Engineer: The site on the type III effector AvrRps4, from the Pseudomonas syringae group, poses a mixed chemical problem: its helices expose hydrophobic side chains among polar and charged ones, and a binder must cover the former without stranding the latter away from water. Our starting point is a 90-residue minibinder.

The target sequence is: MRQEIEDKQLMVNNLTDELQDAIDEANPAEIANTSQQLRHARADLADLQRRFAVLRNEDRRINQ

The starting binder is: SLTQAEKVEKLRLMLRERVKQFRADVEAAETLDEAEELFAEVKRDAQALLANSGIVPPAAPEAELLVSPSVDIAWTYFESRKQAILEAMK

This is the structural model for those sequences.
Amino acid sequence: MRQEIEDKQLMVNNLTDELQDAIDEANPAEIANTSQQLRHARADLADLQRRFAVLRNEDRRINQ
Amino acid sequence: SLTQAEKVEKLRLMLRERVKQFRADVEAAETLDEAEELFAEVKRDAQALLANSGIVPPAAPEAELLVSPSVDIAWTYFESRKQAILEAMK
């Protein structure tokens, strides 16, 4: 779970840089494509972070 | 006066500068509420930049394609800062 979050965070960071490059180059097809990929990666990351928080809360209750 | 293409280029540059300023501002935010307010502000400012650009059809759809990706970039900086604030609270 934690490795998956780290991997997805790296993907989000890379896509953010790529999106800025596409905007700077005024490349409409790359802007649309990279923006869609970034939105999907952010949604995946948010889901992983929610699931990880649930697992940490369960672990904390058990280890009181 | 500026052509429609020049107005689109000007909008692109203004959006880039606004997102750059937001990145600096949000990195200085110390609370989640502060970061959220800054992100709401950059979203409003991005729409205002488009609204005040003077871009009309047929160039308007191309200009709209700049705003959403610029907000997506800002959102990434916003989420990164939120995680840093949450980590500091542990």

Analyst: Every structure and outcome here comes from computed predictions of the interface, with nothing measured.

Engineer: What happens with P69L and D72Y together, in the binder's third helix?

Analyst: Pro69 rests against the target's Leu19, Ile23 and Ile31, while Asp72 hydrogen-bonds to its Ser35 and forms salt bridges with its Arg39 and Arg42. The mutant is predicted to bind worse than the start. No reliable complex emerges; lost charge pairing is a plausible cause, but either swap could be responsible.

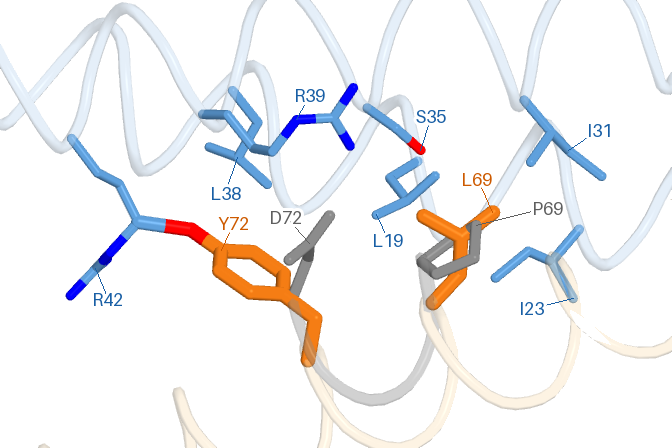
Binder swaps P69L and D72Y, old side chains gray and new ones orange, with target residues including Ile23, Arg39 and Arg42 in blue. Here and below, any dashes link polar atoms that lie close in one sampled model; some don't hold up in repeat predictions, and the text doesn't count them.

Engineer: And R12Y, in the first helix?

Analyst: Arg12 lies against target Ile23 and Asp24, forming a salt bridge with the latter. The swap is disfavored by the calculation. Tyrosine cannot supply that positive charge, but the mutant's placement is too uncertain to establish a cause.

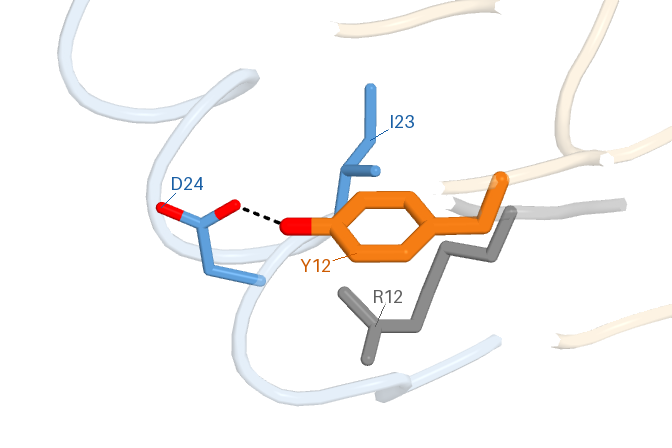
R12Y beside target Ile23 and Asp24.

Engineer: What about R12Q with L66A?

Analyst: Along with Arg12, this replaces Leu66, which grazes target Ile23 and Ile31 from the third helix. The pair is inferior to the start by the score. There is no dependable geometry to interpret, and the swaps' effects cannot be separated.

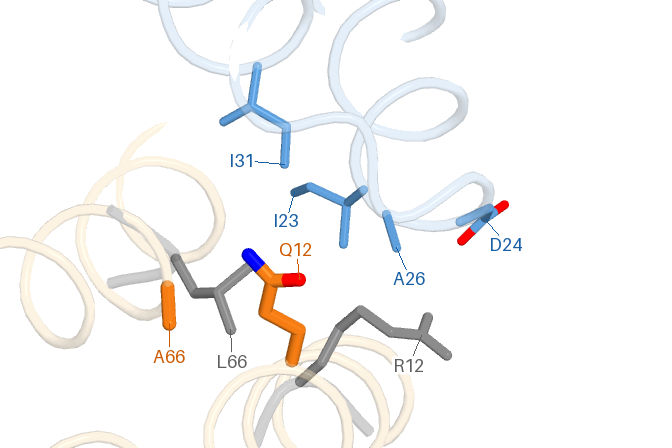
R12Q and L66A with target Ile23, Asp24, Ala26 and Ile31.

Engineer: Suppose the charge is reversed, with R12E?

Analyst: The partner of target Asp24 becomes an acid itself, and this is predicted to diminish binding. Repulsion between carboxylates is a reasonable guess, although the new contacts remain unresolved.

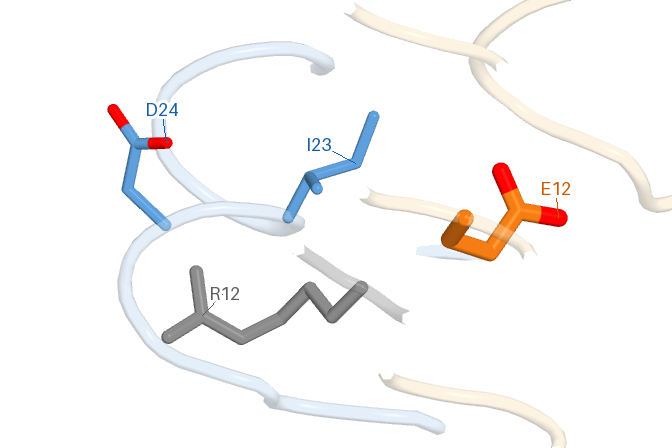
R12E near target Ile23 and Asp24.

Engineer: How do D72T and I73T fare together?

Analyst: Asp72 pairs with the target's arginines, and neighboring Ile73 nestles against target Thr16, Leu19 and Gln20. The combination is predicted to be harmful, so the start remains the best design so far. With no trustworthy bound arrangement, I can only suspect the loss of charge, hydrophobic surface or both.

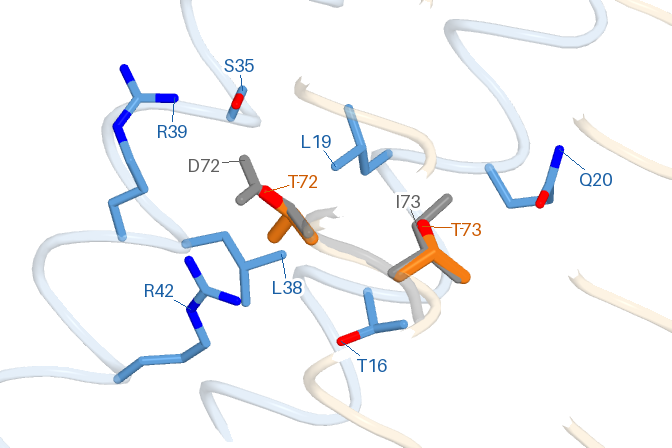
D72T and I73T laid onto the earlier design's pose, with target residues including Leu19, Arg39 and Arg42.

Engineer: What does W75Q do?

Analyst: Trp75, in the third helix, leans on target Arg42. The swap is predicted to boost binding greatly, and this mutant becomes the best design so far. Gln75 keeps that contact and adds a hydrogen bond to it. Binder Thr76 also bonds to target Arg42, and binder Gln83 meets target Gln49. Removing the bulky ring may let the helix settle more closely.

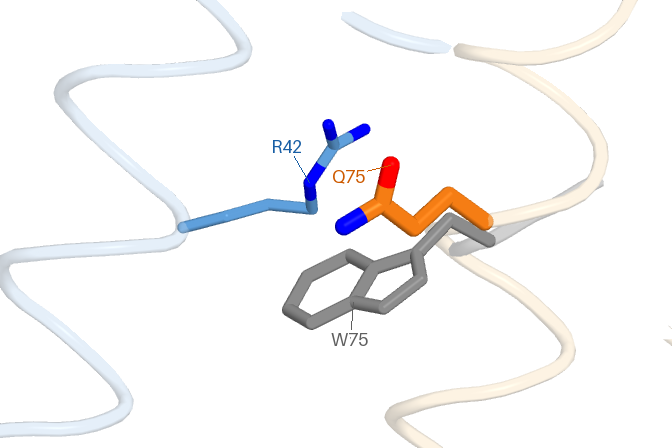
W75Q beside target Arg42.

Engineer: With Gln75 carried forward, what about I73T alone?

Analyst: Ile73 is the side chain covering target Thr16, Leu19 and Gln20. The mutant is predicted to bind far worse. It has no convincing docked position, but threonine is smaller and more polar, which suggests that hydrophobic coverage matters here.

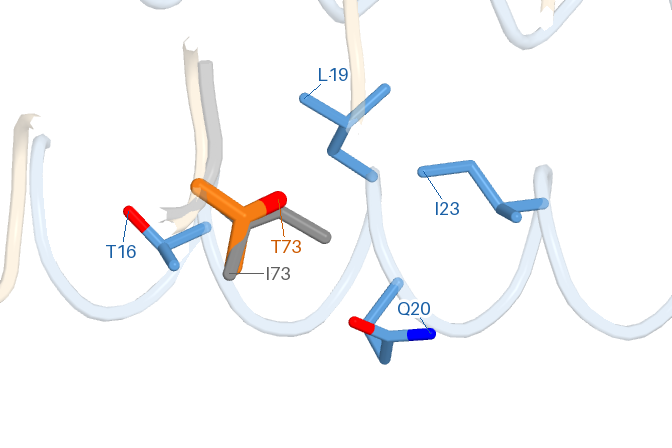
I73T with target Thr16, Leu19, Gln20 and Ile23.

Engineer: And E79L, farther along that helix?

Analyst: Glu79 forms a salt bridge with target Arg42 in the best design so far. Replacing it is predicted to diminish binding. Leucine only brushes the arginine, probably too little to compensate for the lost attraction.

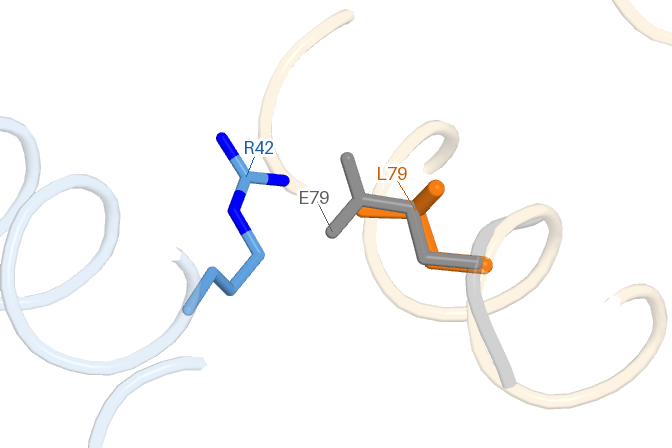
E79L near target Arg42.

Engineer: What comes of S70M?

Analyst: Ser70, also in the third helix, makes only glancing contact with target Ile23. The swap is strongly disfavored by the calculation. Methionine actually sits more fully against that isoleucine, so the contacts do not explain the result.

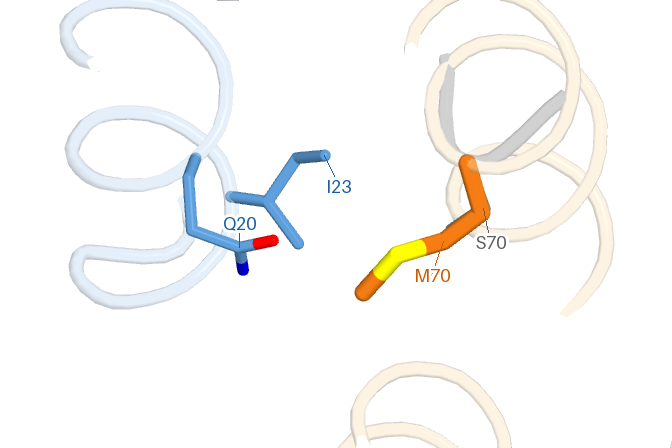
S70M with target Gln20 and Ile23.

Engineer: Back in the first helix, how does R12H compare?

Analyst: In the current design, Arg12 touches target Ile23 and hydrogen-bonds to its backbone. Histidine is predicted to be harmless, though it offers no gain and is not kept. It stays against Ile23 without the hydrogen bond, and binder Ser68 loses its bond to target Arg39. Those bonds appear dispensable in this setting.

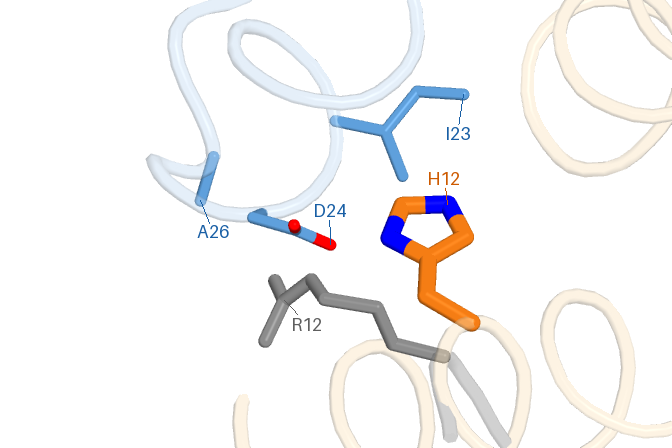
R12H with target Ile23, Asp24 and Ala26.

Engineer: What about P69A?

Analyst: Pro69 occupies the target's hydrophobic patch of Leu19, Ile23 and Ile31. The mutant is superior by the score and becomes the best design so far. Ala69 retains Leu19 and Ile23, while binder Leu65 now lies against target Pro28, Ile31 and Ala32. Alanine is small and suits a helix better than proline, which may help this stretch seat itself.

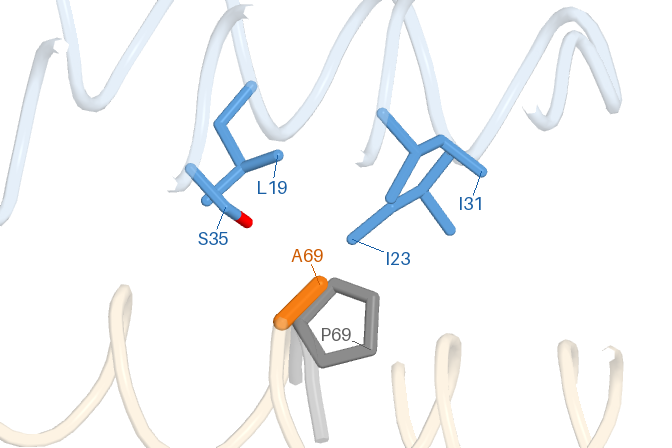
P69A among target Leu19, Ile23, Ile31 and Ser35.

Engineer: And from there, A69Y?

Analyst: Ala69 is tucked against target Leu19 and Ile23. Tyrosine is predicted to be very harmful. It contacts target Ile31 and Ser35 instead, and binder Leu65 loses its packing, although binder Tyr77 reaches target Thr16. The ring is probably too large for the space and displaces the helix.

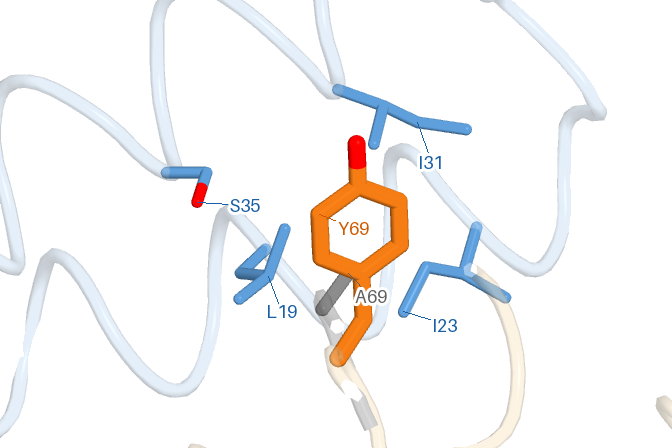
A69Y among target Leu19, Ile23, Ile31 and Ser35.

Engineer: How does Q75K turn out?

Analyst: Gln75 touches target Arg42 and hydrogen-bonds to it. The mutant is about level by the score, and glutamine stays. Lysine keeps the packing but replaces the bond with a nearby like charge. That tolerance suggests W75Q owes more to exchanging tryptophan for a slender, flexible chain than to glutamine's hydrogen bond.

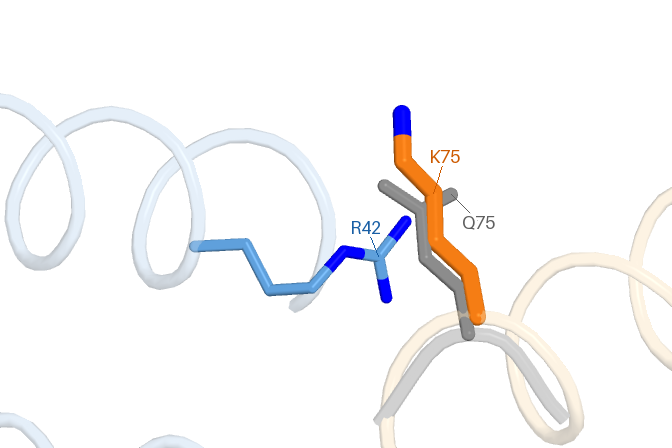
Q75K beside target Arg42.

Engineer: What is the effect of D72W?

Analyst: Asp72 bonds to target Ser35 and pairs with target Arg39 and Arg42. The mutant is predicted to bind worse. Tryptophan retains contact with Arg39 and a backbone hydrogen bond with Arg42, but gives up the salt bridges and the serine bond, the likely cost. Elsewhere, binder Ser68 loses its bond to Arg39, and binder Arg12 trades its salt bridge with target Asp24 for a backbone bond.

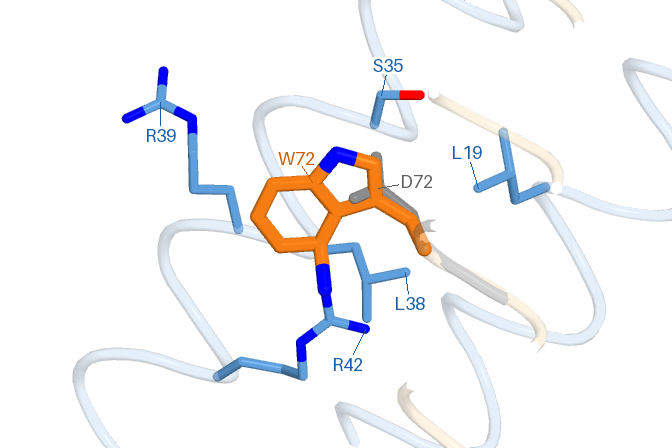
D72W with target residues including Ser35, Arg39 and Arg42.

Engineer: What if R16G and L65R come together?

Analyst: Arg16, in the first helix, touches target Gln20 and pairs with target Asp24. Leu65, in the third, covers target Pro28, Ile31 and Ala32. The combination is disfavored by the calculation. Gly16 makes no lasting contact, Arg65 merely skims Ile31 and Ala32, and binder Arg12 exchanges its Asp24 salt bridge for a bond to the backbone of target Ile23. Lost packing or a helix loosened by glycine could each contribute.

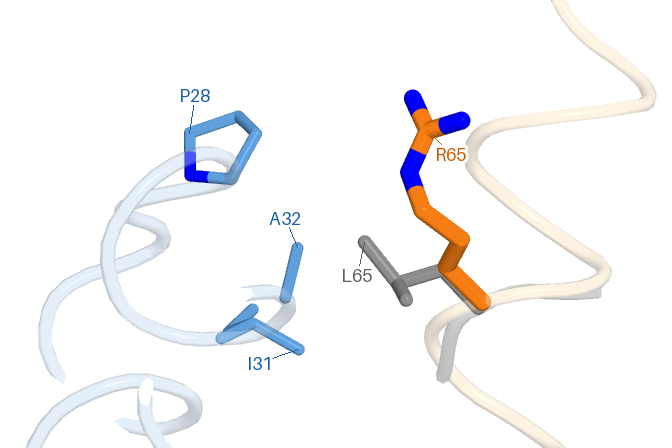
L65R with target Pro28, Ile31 and Ala32.

Engineer: And R16H by itself?

Analyst: This replaces the same arginine at target Gln20 and Asp24, and predicted binding is essentially unchanged, so arginine is retained. Histidine hydrogen-bonds to Gln20, perhaps making up for the missing salt bridge.

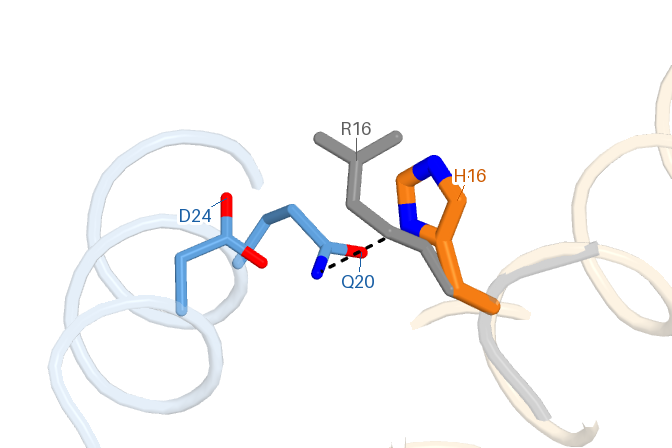
R16H beside target Gln20 and Asp24.

Engineer: What does E62I do?

Analyst: Glu62, in the third helix, just reaches target Pro28. The swap is predicted to be neutral and is not carried forward. Isoleucine has no persistent contact with the target, consistent with a peripheral position that contributes little.

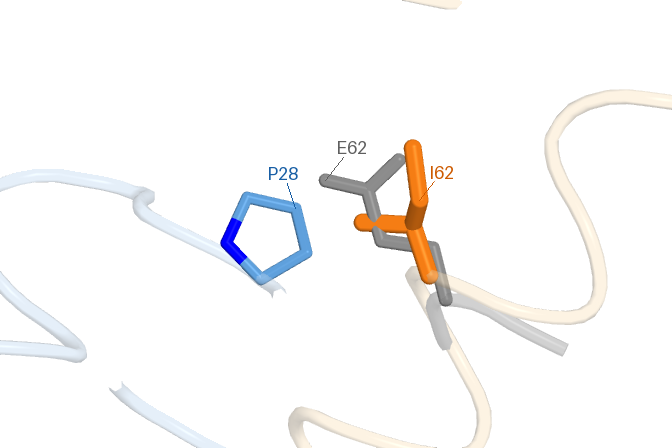
E62I near target Pro28.

Engineer: How about S80N with K90Q?

Analyst: Ser80, in the third helix, has no stable target partner, while Lys90, in the terminal loop, puts positive charge near target Arg56. The pair is predicted to be helpful and gives the best design so far. Asn80 hydrogen-bonds to target Gln9 and Asn13, and Gln90 rests on Arg56. Binder Tyr77 also gains contact with target Thr16, and binder Glu79 regains its salt bridge with target Arg42. New bonds, relief of repulsion or both may account for the gain.

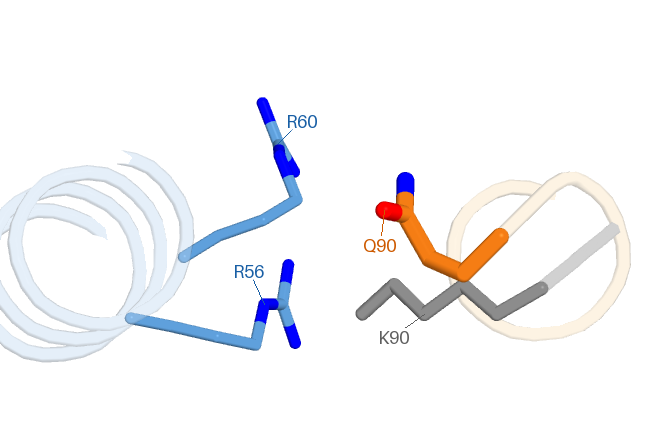
K90Q with target Arg56 and Arg60.

Engineer: On that background, what about T76W?

Analyst: Thr76, midway along the third helix, sits against target Thr16 and hydrogen-bonds to it and to target Arg42. The mutant is far inferior by the score. Tryptophan still touches Thr16 but bonds to target Asn13 instead. Binder Arg12 loses its salt bridge, and binder Arg16 and Tyr77 lose packing, despite new contacts with target Ala26 and Pro28. The large ring probably shifts the whole interface.

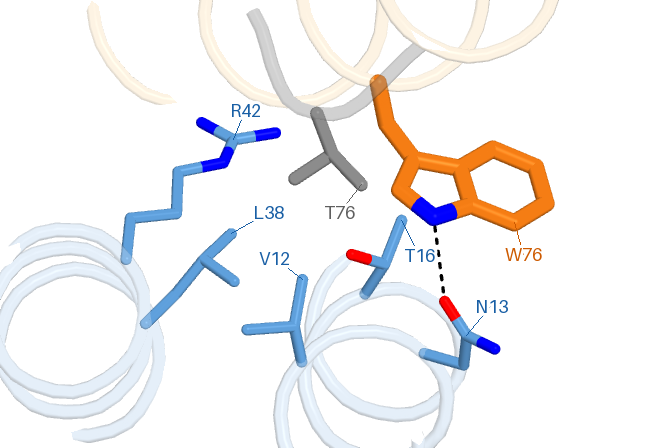
T76W with target residues including Asn13, Thr16 and Arg42.

Engineer: Which design ranks highest overall?

Analyst: The one carrying P69A, W75Q, S80N and K90Q. It is predicted to bind far better than the start, with a confidently modelled interface.

Its sequence is: SLTQAEKVEKLRLMLRERVKQFRADVEAAETLDEAEELFAEVKRDAQALLANSGIVPPAAPEAELLVSASVDIAQTYFENRKQAILEAMQ

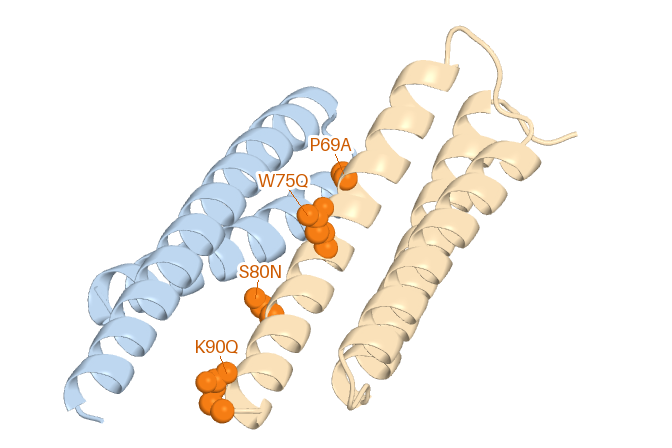
The whole final complex, target pale blue and binder pale orange, with side chains that differ from the start as orange spheres.

Engineer: So what does this target want from a binder?

Analyst: The predictions favor a third helix that matches each patch in size and chemistry. Binder Leu65, Ala69 and Ile73 cover the hydrophobic surface around target Leu19, Ile23 and Ile31, with position 69 best kept small and 73 nonpolar. Acids at binder positions 72 and 79 complement the target's Arg39 and Arg42 patch, supported by a compact hydrogen-bonding threonine at 76 and a flexible chain at 75. Neutral amides at 80 and 90 are favored as a pair.

On the binder's first helix, arginines at 12 and 16 face target Asp24, although histidine is tolerated at either one. Tyrosine and glutamate at 12 are disfavored in the starting design. The predictions also argue against aromatic bulk at binder positions 69, 72, 75 and 76, methionine at 70, threonine at 73, and trading the acids at 72 and 79 for hydrophobic side chains.